# A nanobody at the helix and strand of ribonuclease P protein component 2

How does a binder grip a greasy patch that is hemmed in by charges of both signs? That was the problem posed by ribonuclease P protein component 2 from a Candidatus Woesearchaeota archaeon. At this site, a helix and a neighbouring strand mixed methionine, leucine and valine with lysine, arginine and aspartate.

Target sequence: MKPILPSLREKNRYIVYALKSDKKLKFDDIKMAIEKAHLDFLGELGSASSGIRVMDHFSQNKGIVKVNSKFLDKSRVALMMMDKVKGSKVEVKNVGVSGTLKKAKAKFFNNGGGV

Starting nanobody: QVQLVETGGGLVQAGGSLRLSCVASGGDVSINIAGWFRQAPGKERDFVAGIIIDESSTYYQDSVKGRFTISRDNAKNTVYLQMNSLKPEDTAVYYCKALVVYIADRSRSEFVWGRGTLVTVSS

Predicted complex (target, then binder):
């Protein structure tokens, strides 16, 4: 079996999103809504190919979605179309994007505020 | 501050056509993704059409496929919605929504809404 060429290696992007809602939302419900939005928009094959992962880091009404870089803009469209979490109206905001999880946390989640 | 301005709405008879325009202004940004949404009286705002600018990839709600076309101008920061074979049920306020990317810091982006333009389709 031949080694994978460097040009075929996956690159990831980390989308920082924020939610605006009149109701308190549980993270598990937010995660399911984001996953469903990607499944509905991309289909089963497209969603799998995107490498989508809703990261567990969630604070300040902000979270992180990991996707393959080739699917960054498609993931942003899926987020753009999302308007409800478990029947409750939400507005999804795109805060920014980073090349690593560490950079996403540092740039968009304030400096170690819990410390 | 970035603003989106929709134009081209109005009153049209069923079977007619309108072209909506959405222009980004008021900032040093580029549109990477745009979409059109509509809200009929008493209803929730629904997705109509979307475009990924760099890929020229387009997406449509089923009820508008074959009748509506989303496109962009050769000039930057303008997006169109061509609406053909209009029906009374297309009557709504149409909103442009865009993902803009800041030229000074491309890691920063935001969704921006337009103020909307009214389309009325009479029988």
């Amino acid at each position: 079996m031949k080694p994978i060429l460097p040009s075929l290696r996956e690159k990831n992007r980390y989308i920082v999103y924020a939610l605006k809602s009149d109701k308190k939302l549980k993270f598990d419900d937010i995660k399911m809504a984001i996953e469903k939005a990607h499944l509905d928009f991309l289909g089963e094959l497209g969603s799998a190919s995107s490498g989508i992962r809703v990261m567990d880091h969630f604070s300040q009404n902000k979270g992180i979605v990991k996707v393959n870089s080739k699917f960054l803009d498609k993931s942003r469209v899926a987020l753009m179309m999302m308007d409800k979490v478990k029947g409750s109206k939400v507005e999804v905001k795109n805060v920014g994007v980073s090349g690593t999880l560490k950079k996403a946390k540092a740039k968009f989640f304030n400096n170690g505020g819990g410390v | 501050q970035v603003q989106l301005v929709e134009t081209g709405g109005g009153l049209v008879q069923a079977g007619g056509s309108l072209r909506l325009s959405c222009v980004a202004s008021g900032g040093d940004v580029s549109i990477n993704i745009a979409g059109w949404f509509r809200q009929a009286p008493g209803k929730e705002r629904d997705f109509v059409a979307g475009i990924i600018i760099d890929e020229s990839s387009t997406y449509y709600q089923d009820s508008v496929k074959g009748r509506f076309t989303i496109s962009r101008d050769n000039a930057k920061n303008t997006v169109y919605l061509q609406m053909n074979s209009l029906k009374p049920e297309d009557t709504a306020v149409y909103y442009c929504k865009a993902l803009v990317v800041y030229i000074a810091d491309r890691s920063r982006s935001e969704f921006v809404w337009g103020r909307g333009t009214l389309v009325t389709v009479s029988s």

Every structure and every effect on binding here was computed, and none was measured. Residues are numbered sequentially along each chain, without an antibody numbering scheme.

At the outset, the nanobody's CDR1 and CDR2 loops lay against the target helix around Asp73 to Met80, while CDR3 reached the target strand around Lys93 to Val97. A script chose the swaps, and each trial was built on and compared with the incumbent, the best design up to that point.

## 1. Position 111

The first trial put tyrosine in place of Phe111, a CDR3 residue that rested against the target's Leu79, Met80, Lys93 and Asn94. The variant scored below the incumbent. It could not be placed reliably on the target, so its contacts were unknown. Tyrosine adds only a hydroxyl, which may have been awkward in such oily surroundings.

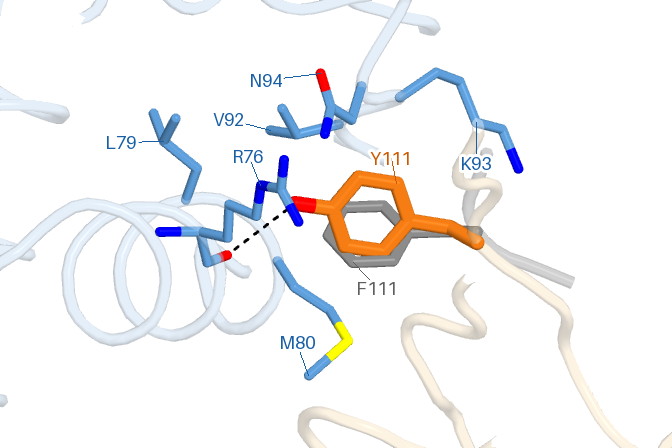
Tyrosine in place of Phe111 near target Leu79, Met80, Lys93 and Asn94, with the old side chain gray, the new one orange and the target's residues blue. The close-ups each come from a single predicted structure, whose polar contacts are dashed; a bond that most other predictions lack is treated as absent in the text.

## 2. Positions 35, 55 and 111

Three swaps came together: tyrosine in place of Gly35, asparagine in place of Glu55 and leucine in place of Phe111. In CDR1, Gly35 had grazed the target's Met80. In CDR2, Glu55 had formed a salt bridge with target Lys74 while sitting near the like-charged Asp73, and Phe111 had lain between the target's helix and strand. The result was a large predicted loss. No dependable binding geometry emerged, and the cost could not be divided among the swaps.

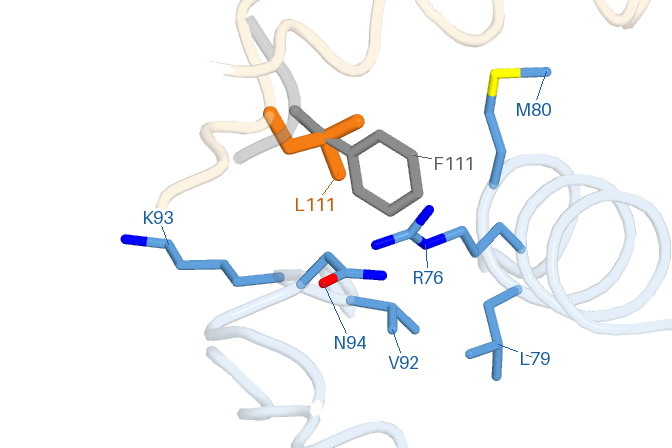
Leucine in place of Phe111, overlaid on the earlier design's pose, with target Leu79, Met80, Lys93 and Asn94.

## 3. Positions 32, 33 and 111

This trial combined serine in place of Asn32, valine in place of Ile33 and tyrosine in place of Phe111. In CDR1, Asn32 had brushed the target's Arg76, and Ile33 had nestled against Asp73, Arg76, Val77 and Met80 of the target helix. Phe111 had covered target Leu79 and Met80. The design ranked lower, and its position on the target was uncertain. The tyrosine had already cost something alone, so little could be learned about its companions.

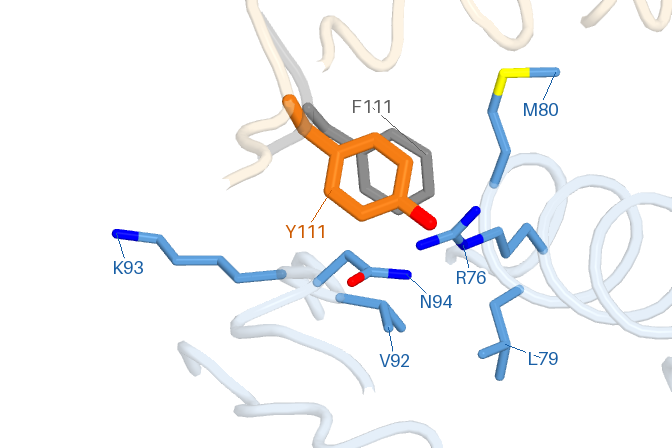
Tyrosine in place of Phe111, superimposed on the earlier pose, beside target Arg76, Leu79 and Met80.

## 4. Positions 35, 97 and 99

Next came glutamine in place of Gly35, leucine in place of Lys97 and tryptophan in place of Leu99. Gly35 had only skimmed the target's Met80, whereas Lys97 in CDR3 had leaned on that residue and hydrogen-bonded to its backbone. Leu99 had pressed against target Arg76 and Asn94. The predicted effect was strongly negative. Without a trustworthy complex, crowding and the loss of the lysine's bond both remained possible causes.

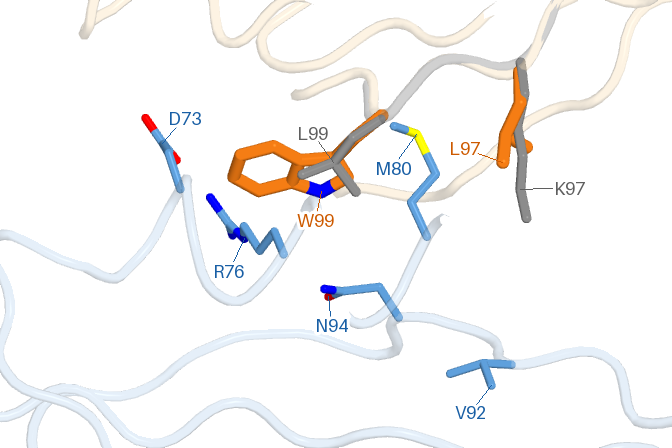
Tryptophan in place of Leu99 and leucine in place of Lys97, laid onto the earlier pose, with target Arg76, Met80 and Asn94.

## 5. Position 97

A single swap put methionine in place of Lys97, the residue that both touched the target's Met80 and bonded to its backbone. This was expected to reduce affinity greatly. No reliable arrangement was found for the variant. Methionine keeps a long, flexible chain but has no amine to donate a hydrogen bond, which suggested that the lysine's charged tip mattered.

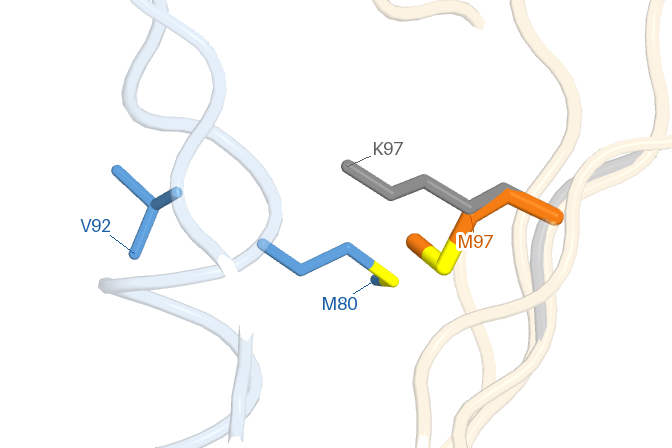
Methionine in place of Lys97, overlaid on the earlier pose, near target Met80 and Val92.

## 6. Position 109

Here the swap was aspartate in place of Ser109, a CDR3 residue hydrogen-bonded to the target's Arg76 and Asn94. The variant scored below the incumbent, and its contacts could not be established. An acid beside an arginine can look attractive, but a carboxylate is larger than a hydroxyl, costlier to strip of water and unable to donate a hydrogen bond. Any of these might have outweighed the attraction.

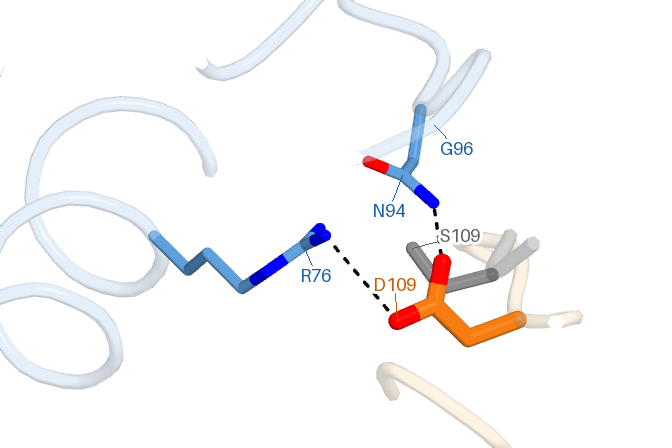
Aspartate in place of Ser109, with target Arg76, Asn94 and Gly96.

## 7. Positions 32, 35 and 54

This trial brought serine in place of Asn32, alanine in place of Gly35 and glycine in place of Asp54. The first two had made glancing contact with the target's Arg76 and Met80, respectively. Asp54, in CDR2, had sat close to another acid, the target's Asp73.

The design ranked far higher and became the incumbent, carrying all three swaps forward. Ser32 now brushed target Asp73, Ala35 still only grazed Met80, and Gly54 had no persistent contact. Relief of repulsion between the two aspartates was a plausible reason, although no swap was tested alone and none could take the credit.

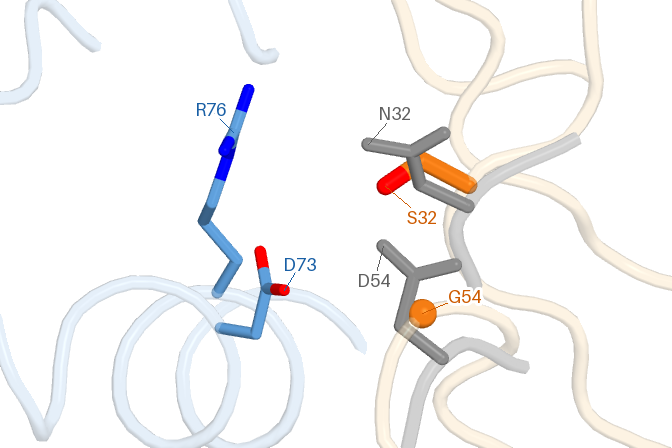
Serine in place of Asn32 and glycine in place of Asp54, near target Asp73 and Arg76.

## 8. Position 111

The new incumbent received tyrosine in place of Phe111, whose ring now touched the target's Val92 as well as Leu79, Met80, Lys93 and Asn94. A large predicted loss followed. The tyrosine hydrogen-bonded to the backbone of target Arg76, and the binder's Ser109 gained a bond to the same arginine, but the ring's contact with Leu79 was gone. The extra hydrogen bonds apparently did not pay for the disturbed hydrophobic fit.

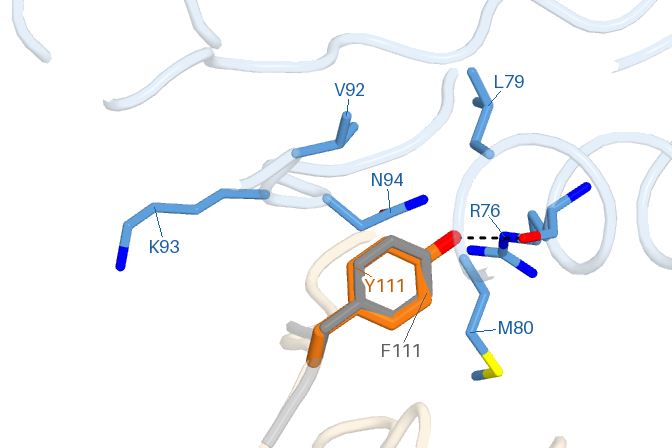
Tyrosine in place of Phe111 among target Arg76, Leu79, Met80 and Val92.

## 9. Positions 55, 97 and 98

The swaps were tryptophan in place of Glu55, asparagine in place of Lys97 and leucine in place of Ala98. Glu55 had paired with the target's Lys74 near Asp73, Lys97 had held the backbone of target Met80, and Ala98 had just reached that methionine. This variant scored far below the incumbent and had no convincing placement. Removing the lysine could have been enough, given trial 5, though the two bulkier residues may have contributed.

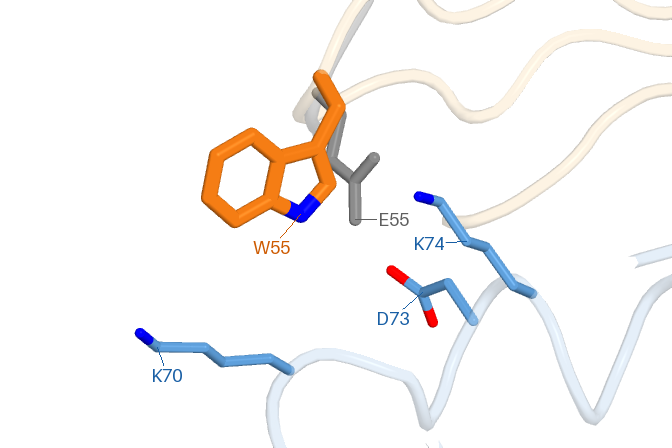
Tryptophan in place of Glu55, with target Lys70, Asp73 and Lys74.

## 10. Position 33

This trial used valine in place of Ile33, which spanned Asp73, Arg76, Val77 and Met80 on the target helix. The predicted effect was sharply negative. Valine kept Asp73 and Met80 but no longer packed against Arg76 or Val77. Elsewhere, the binder's Ser109 lost a backbone hydrogen bond to target Val95, and Glu55 was no longer close to target Asp73. One carbon fewer seemed to leave the helix poorly covered and to unsettle the wider interface.

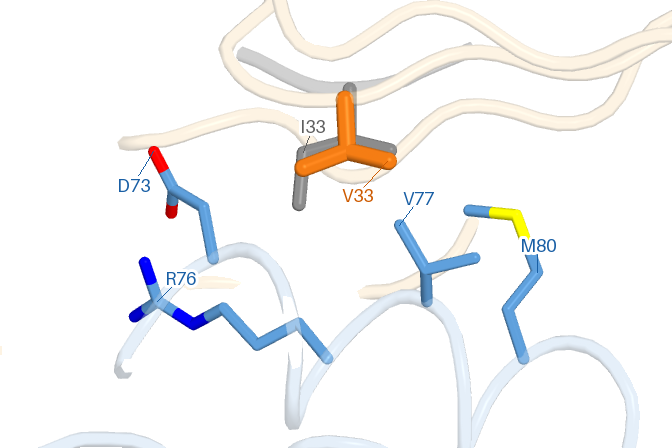
Valine in place of Ile33 against target Asp73, Arg76, Val77 and Met80.

## 11. Positions 31, 52 and 108

Each loop took a swap: leucine in place of Ile31, glycine in place of Ile52 and proline in place of Arg108. Ile31 had made no lasting contact, while Ile52 had covered the target's Asp73, Lys74 and Val77. Arg108 had rested on target Phe108, near the like-charged Lys107. The design ranked much lower, with no secure pose. Glycine removed a packing side chain and proline may have distorted CDR3, but their effects could not be separated.

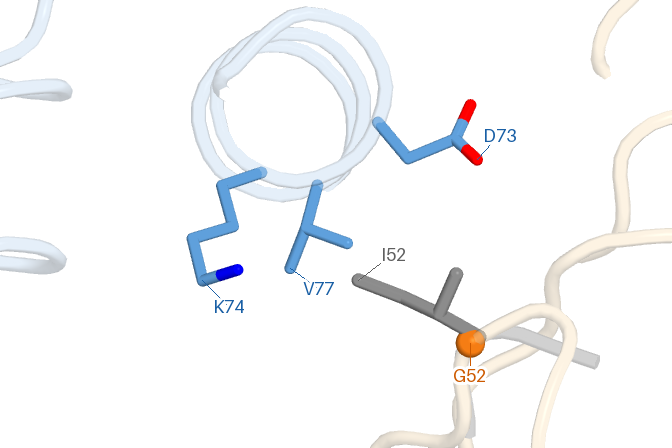
Glycine in place of Ile52, set onto the earlier pose, with target Asp73, Lys74 and Val77.

## 12. Positions 33, 59 and 110

This variant carried leucine in place of Ile33, isoleucine in place of Tyr59 and tyrosine in place of Glu110. Ile33 had sat on the target helix, Tyr59 in CDR2 had lain against target Phe41, and Glu110 had skimmed target Asn94. The combination was expected to reduce affinity substantially. Its contacts were unresolved, leaving altered branching at position 33 and a lost aromatic pairing as untested explanations.

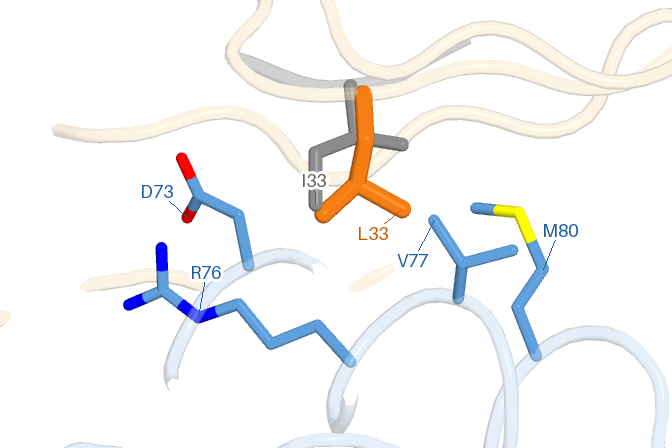
Leucine in place of Ile33 beside target Asp73, Arg76, Val77 and Met80.

## 13. Positions 33, 52 and 111

Three hydrophobic residues changed, with methionine in place of Ile33, leucine in place of Ile52 and tryptophan in place of Phe111. Both isoleucines had touched the target's Asp73 and Val77, and the phenylalanine had bridged its helix and strand. The design scored far below the incumbent and could not be positioned with confidence. All three replacements were still hydrophobic, so shape probably mattered at one or more of these positions.

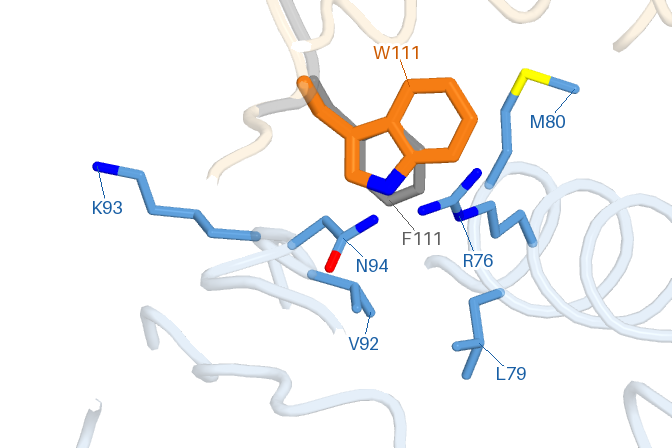
Tryptophan in place of Phe111, with target Leu79, Met80, Val92 and Lys93.

## 14. Position 107

The swap was valine in place of Ser107. This CDR3 serine had paired backbone to backbone with the target's Val97 and hydrogen-bonded to target Lys107. The predicted loss was large. Valine merely brushed target Gly96, Val97, Lys107 and Phe108. The binder also lost the salt bridge from Asp105 to target Lys107 and the backbone bond from Ser109 to target Val95. A branched side chain with no hydroxyl had apparently eased this stretch of loop off the strand.

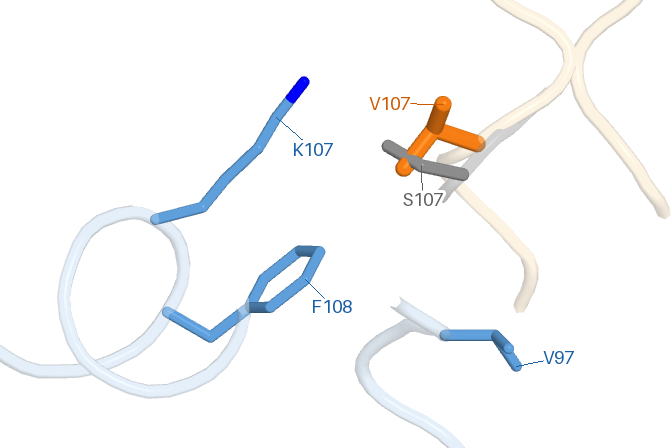
Valine in place of Ser107 near target Val97, Lys107 and Phe108.

## 15. Position 55

This trial put aspartate in place of Glu55, which had a salt bridge to the target's Lys74 but also lay near target Asp73. The variant scored above the incumbent and replaced it. Asp55 made no consistent contact with the target, so both the attraction and the repulsion had gone. The shorter side chain may have helped by keeping its charge away from Asp73, and an exposed salt bridge is often worth little.

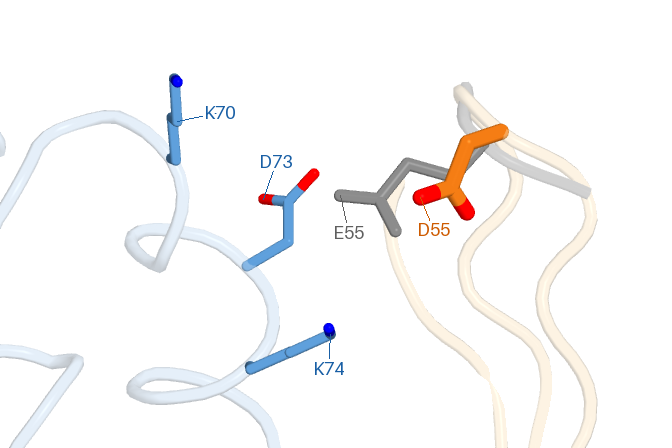
Aspartate in place of Glu55, with target Lys70, Asp73 and Lys74.

## 16. Position 111

Onto this incumbent went tyrosine in place of Phe111. The phenylalanine now packed against the target's Leu79, Met80, Val92 and Val95, and shared a backbone hydrogen bond with target Lys93. The variant ranked far lower.

Tyrosine bonded to the backbones of target Arg76 and Met80, but gave up Leu79, Val95 and the backbone pairing with Lys93. Elsewhere, the binder's Phe37 gained contact with Met80 and its Ser109 bonded to Arg76. As in trial 8, satisfying the hydroxyl seemed to come at the expense of the ring's fit.

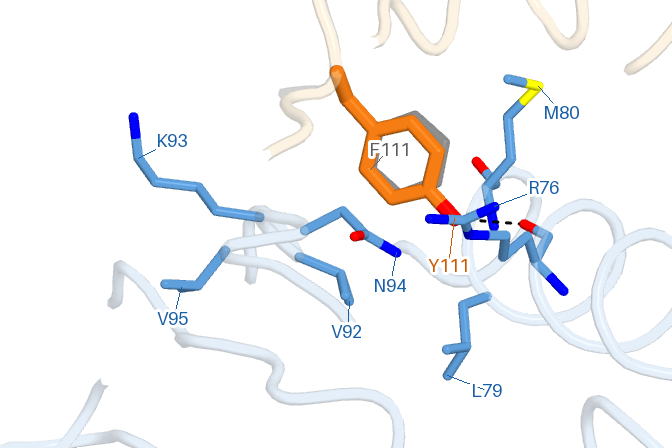
Tyrosine in place of Phe111 among target Arg76, Leu79, Met80, Lys93 and Val95.

## 17. Position 33

The incumbent next received valine in place of Ile33, which still lay across the target's Asp73, Arg76, Val77 and Met80. The predicted effect was strongly negative. Arg76 and Val77 again dropped out of this residue's contacts, and a new contact between the binder's framework Phe37 and target Met81 did not compensate. Valine appeared too short for this surface.

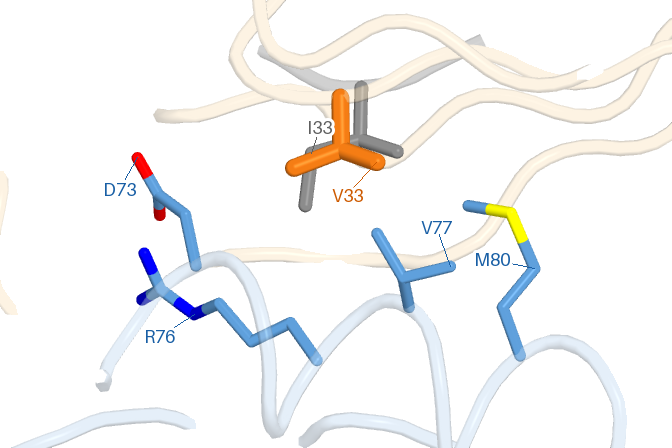
Valine in place of Ile33, facing target Asp73, Arg76, Val77 and Met80.

## 18. Positions 31, 33 and 111

This trial joined leucine in place of Ile31, valine in place of Ile33 and tyrosine in place of Phe111. Ile31 had stayed clear of the target, Ile33 had covered its helix, and Phe111 had linked helix and strand. The design scored far below the incumbent.

Leu31 also stayed clear, and Val33 retained only target Asp73 and Val77. Tyr111 bonded to the backbone of target Arg76 but lost Leu79, Val92, Val95 and the backbone bond to Lys93, while the binder's Phe37 picked up Met80. The valine and tyrosine had each been costly alone and probably explained the result.

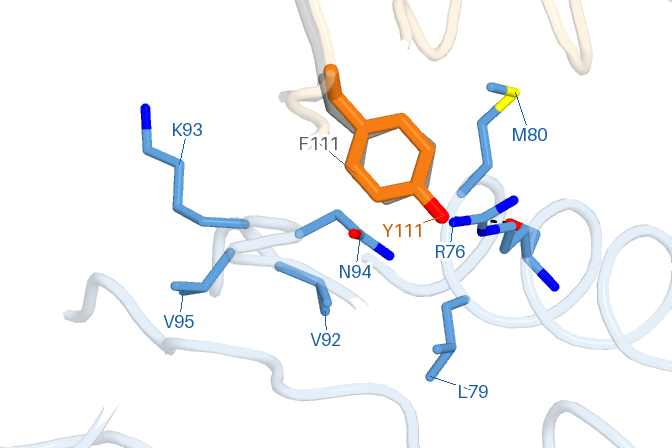
Tyrosine in place of Phe111, with target Arg76, Leu79, Met80, Val92 and Val95.

## What this target wants

The best design was the one from trial 15, which ranked far above the start and had a confidently predicted interface. It carried serine in place of Asn32, alanine in place of Gly35, glycine in place of Asp54 and aspartate in place of Glu55.

Final nanobody: QVQLVETGGGLVQAGGSLRLSCVASGGDVSISIAAWFRQAPGKERDFVAGIIIGDSSTYYQDSVKGRFTISRDNAKNTVYLQMNSLKPEDTAVYYCKALVVYIADRSRSEFVWGRGTLVTVSS

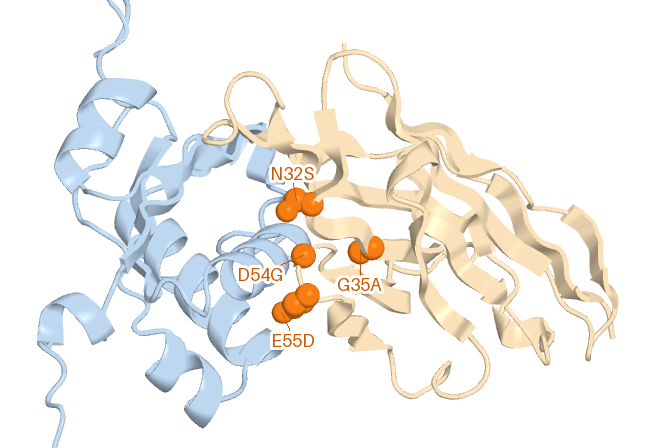
The whole final complex, with the target pale blue, the binder pale orange and the side chains that differ from the start as orange spheres.

The predictions favored closely fitted hydrophobic side chains at the centre: isoleucine at binder position 33 on the target helix, and phenylalanine at 111 against target Leu79, Met80, Val92 and Val95. They also favored lysine at 97, bonded to the target's Met80 backbone, and small serines at 107 and 109, where CDR3 paired with target Val97 and Val95.

Other binder contacts supported these, though none was tested alone. Ile52 and Leu99 lay on the helix, Phe47 met target Met81, and Tyr59 met target Phe41. Asp105 and Glu44 formed salt bridges with target Lys107 and Lys84, respectively, and Trp113 hydrogen-bonded to target Glu91.

The predictions disfavored shortening Ile33, adding a hydroxyl to Phe111, removing the amine of Lys97, and putting valine at 107 or aspartate at 109. Both predicted gains accompanied the withdrawal of a binder acid from the target's Asp73. The models therefore favored keeping negative charge away from that aspartate while leaving the hydrophobic core and the strand pairing intact.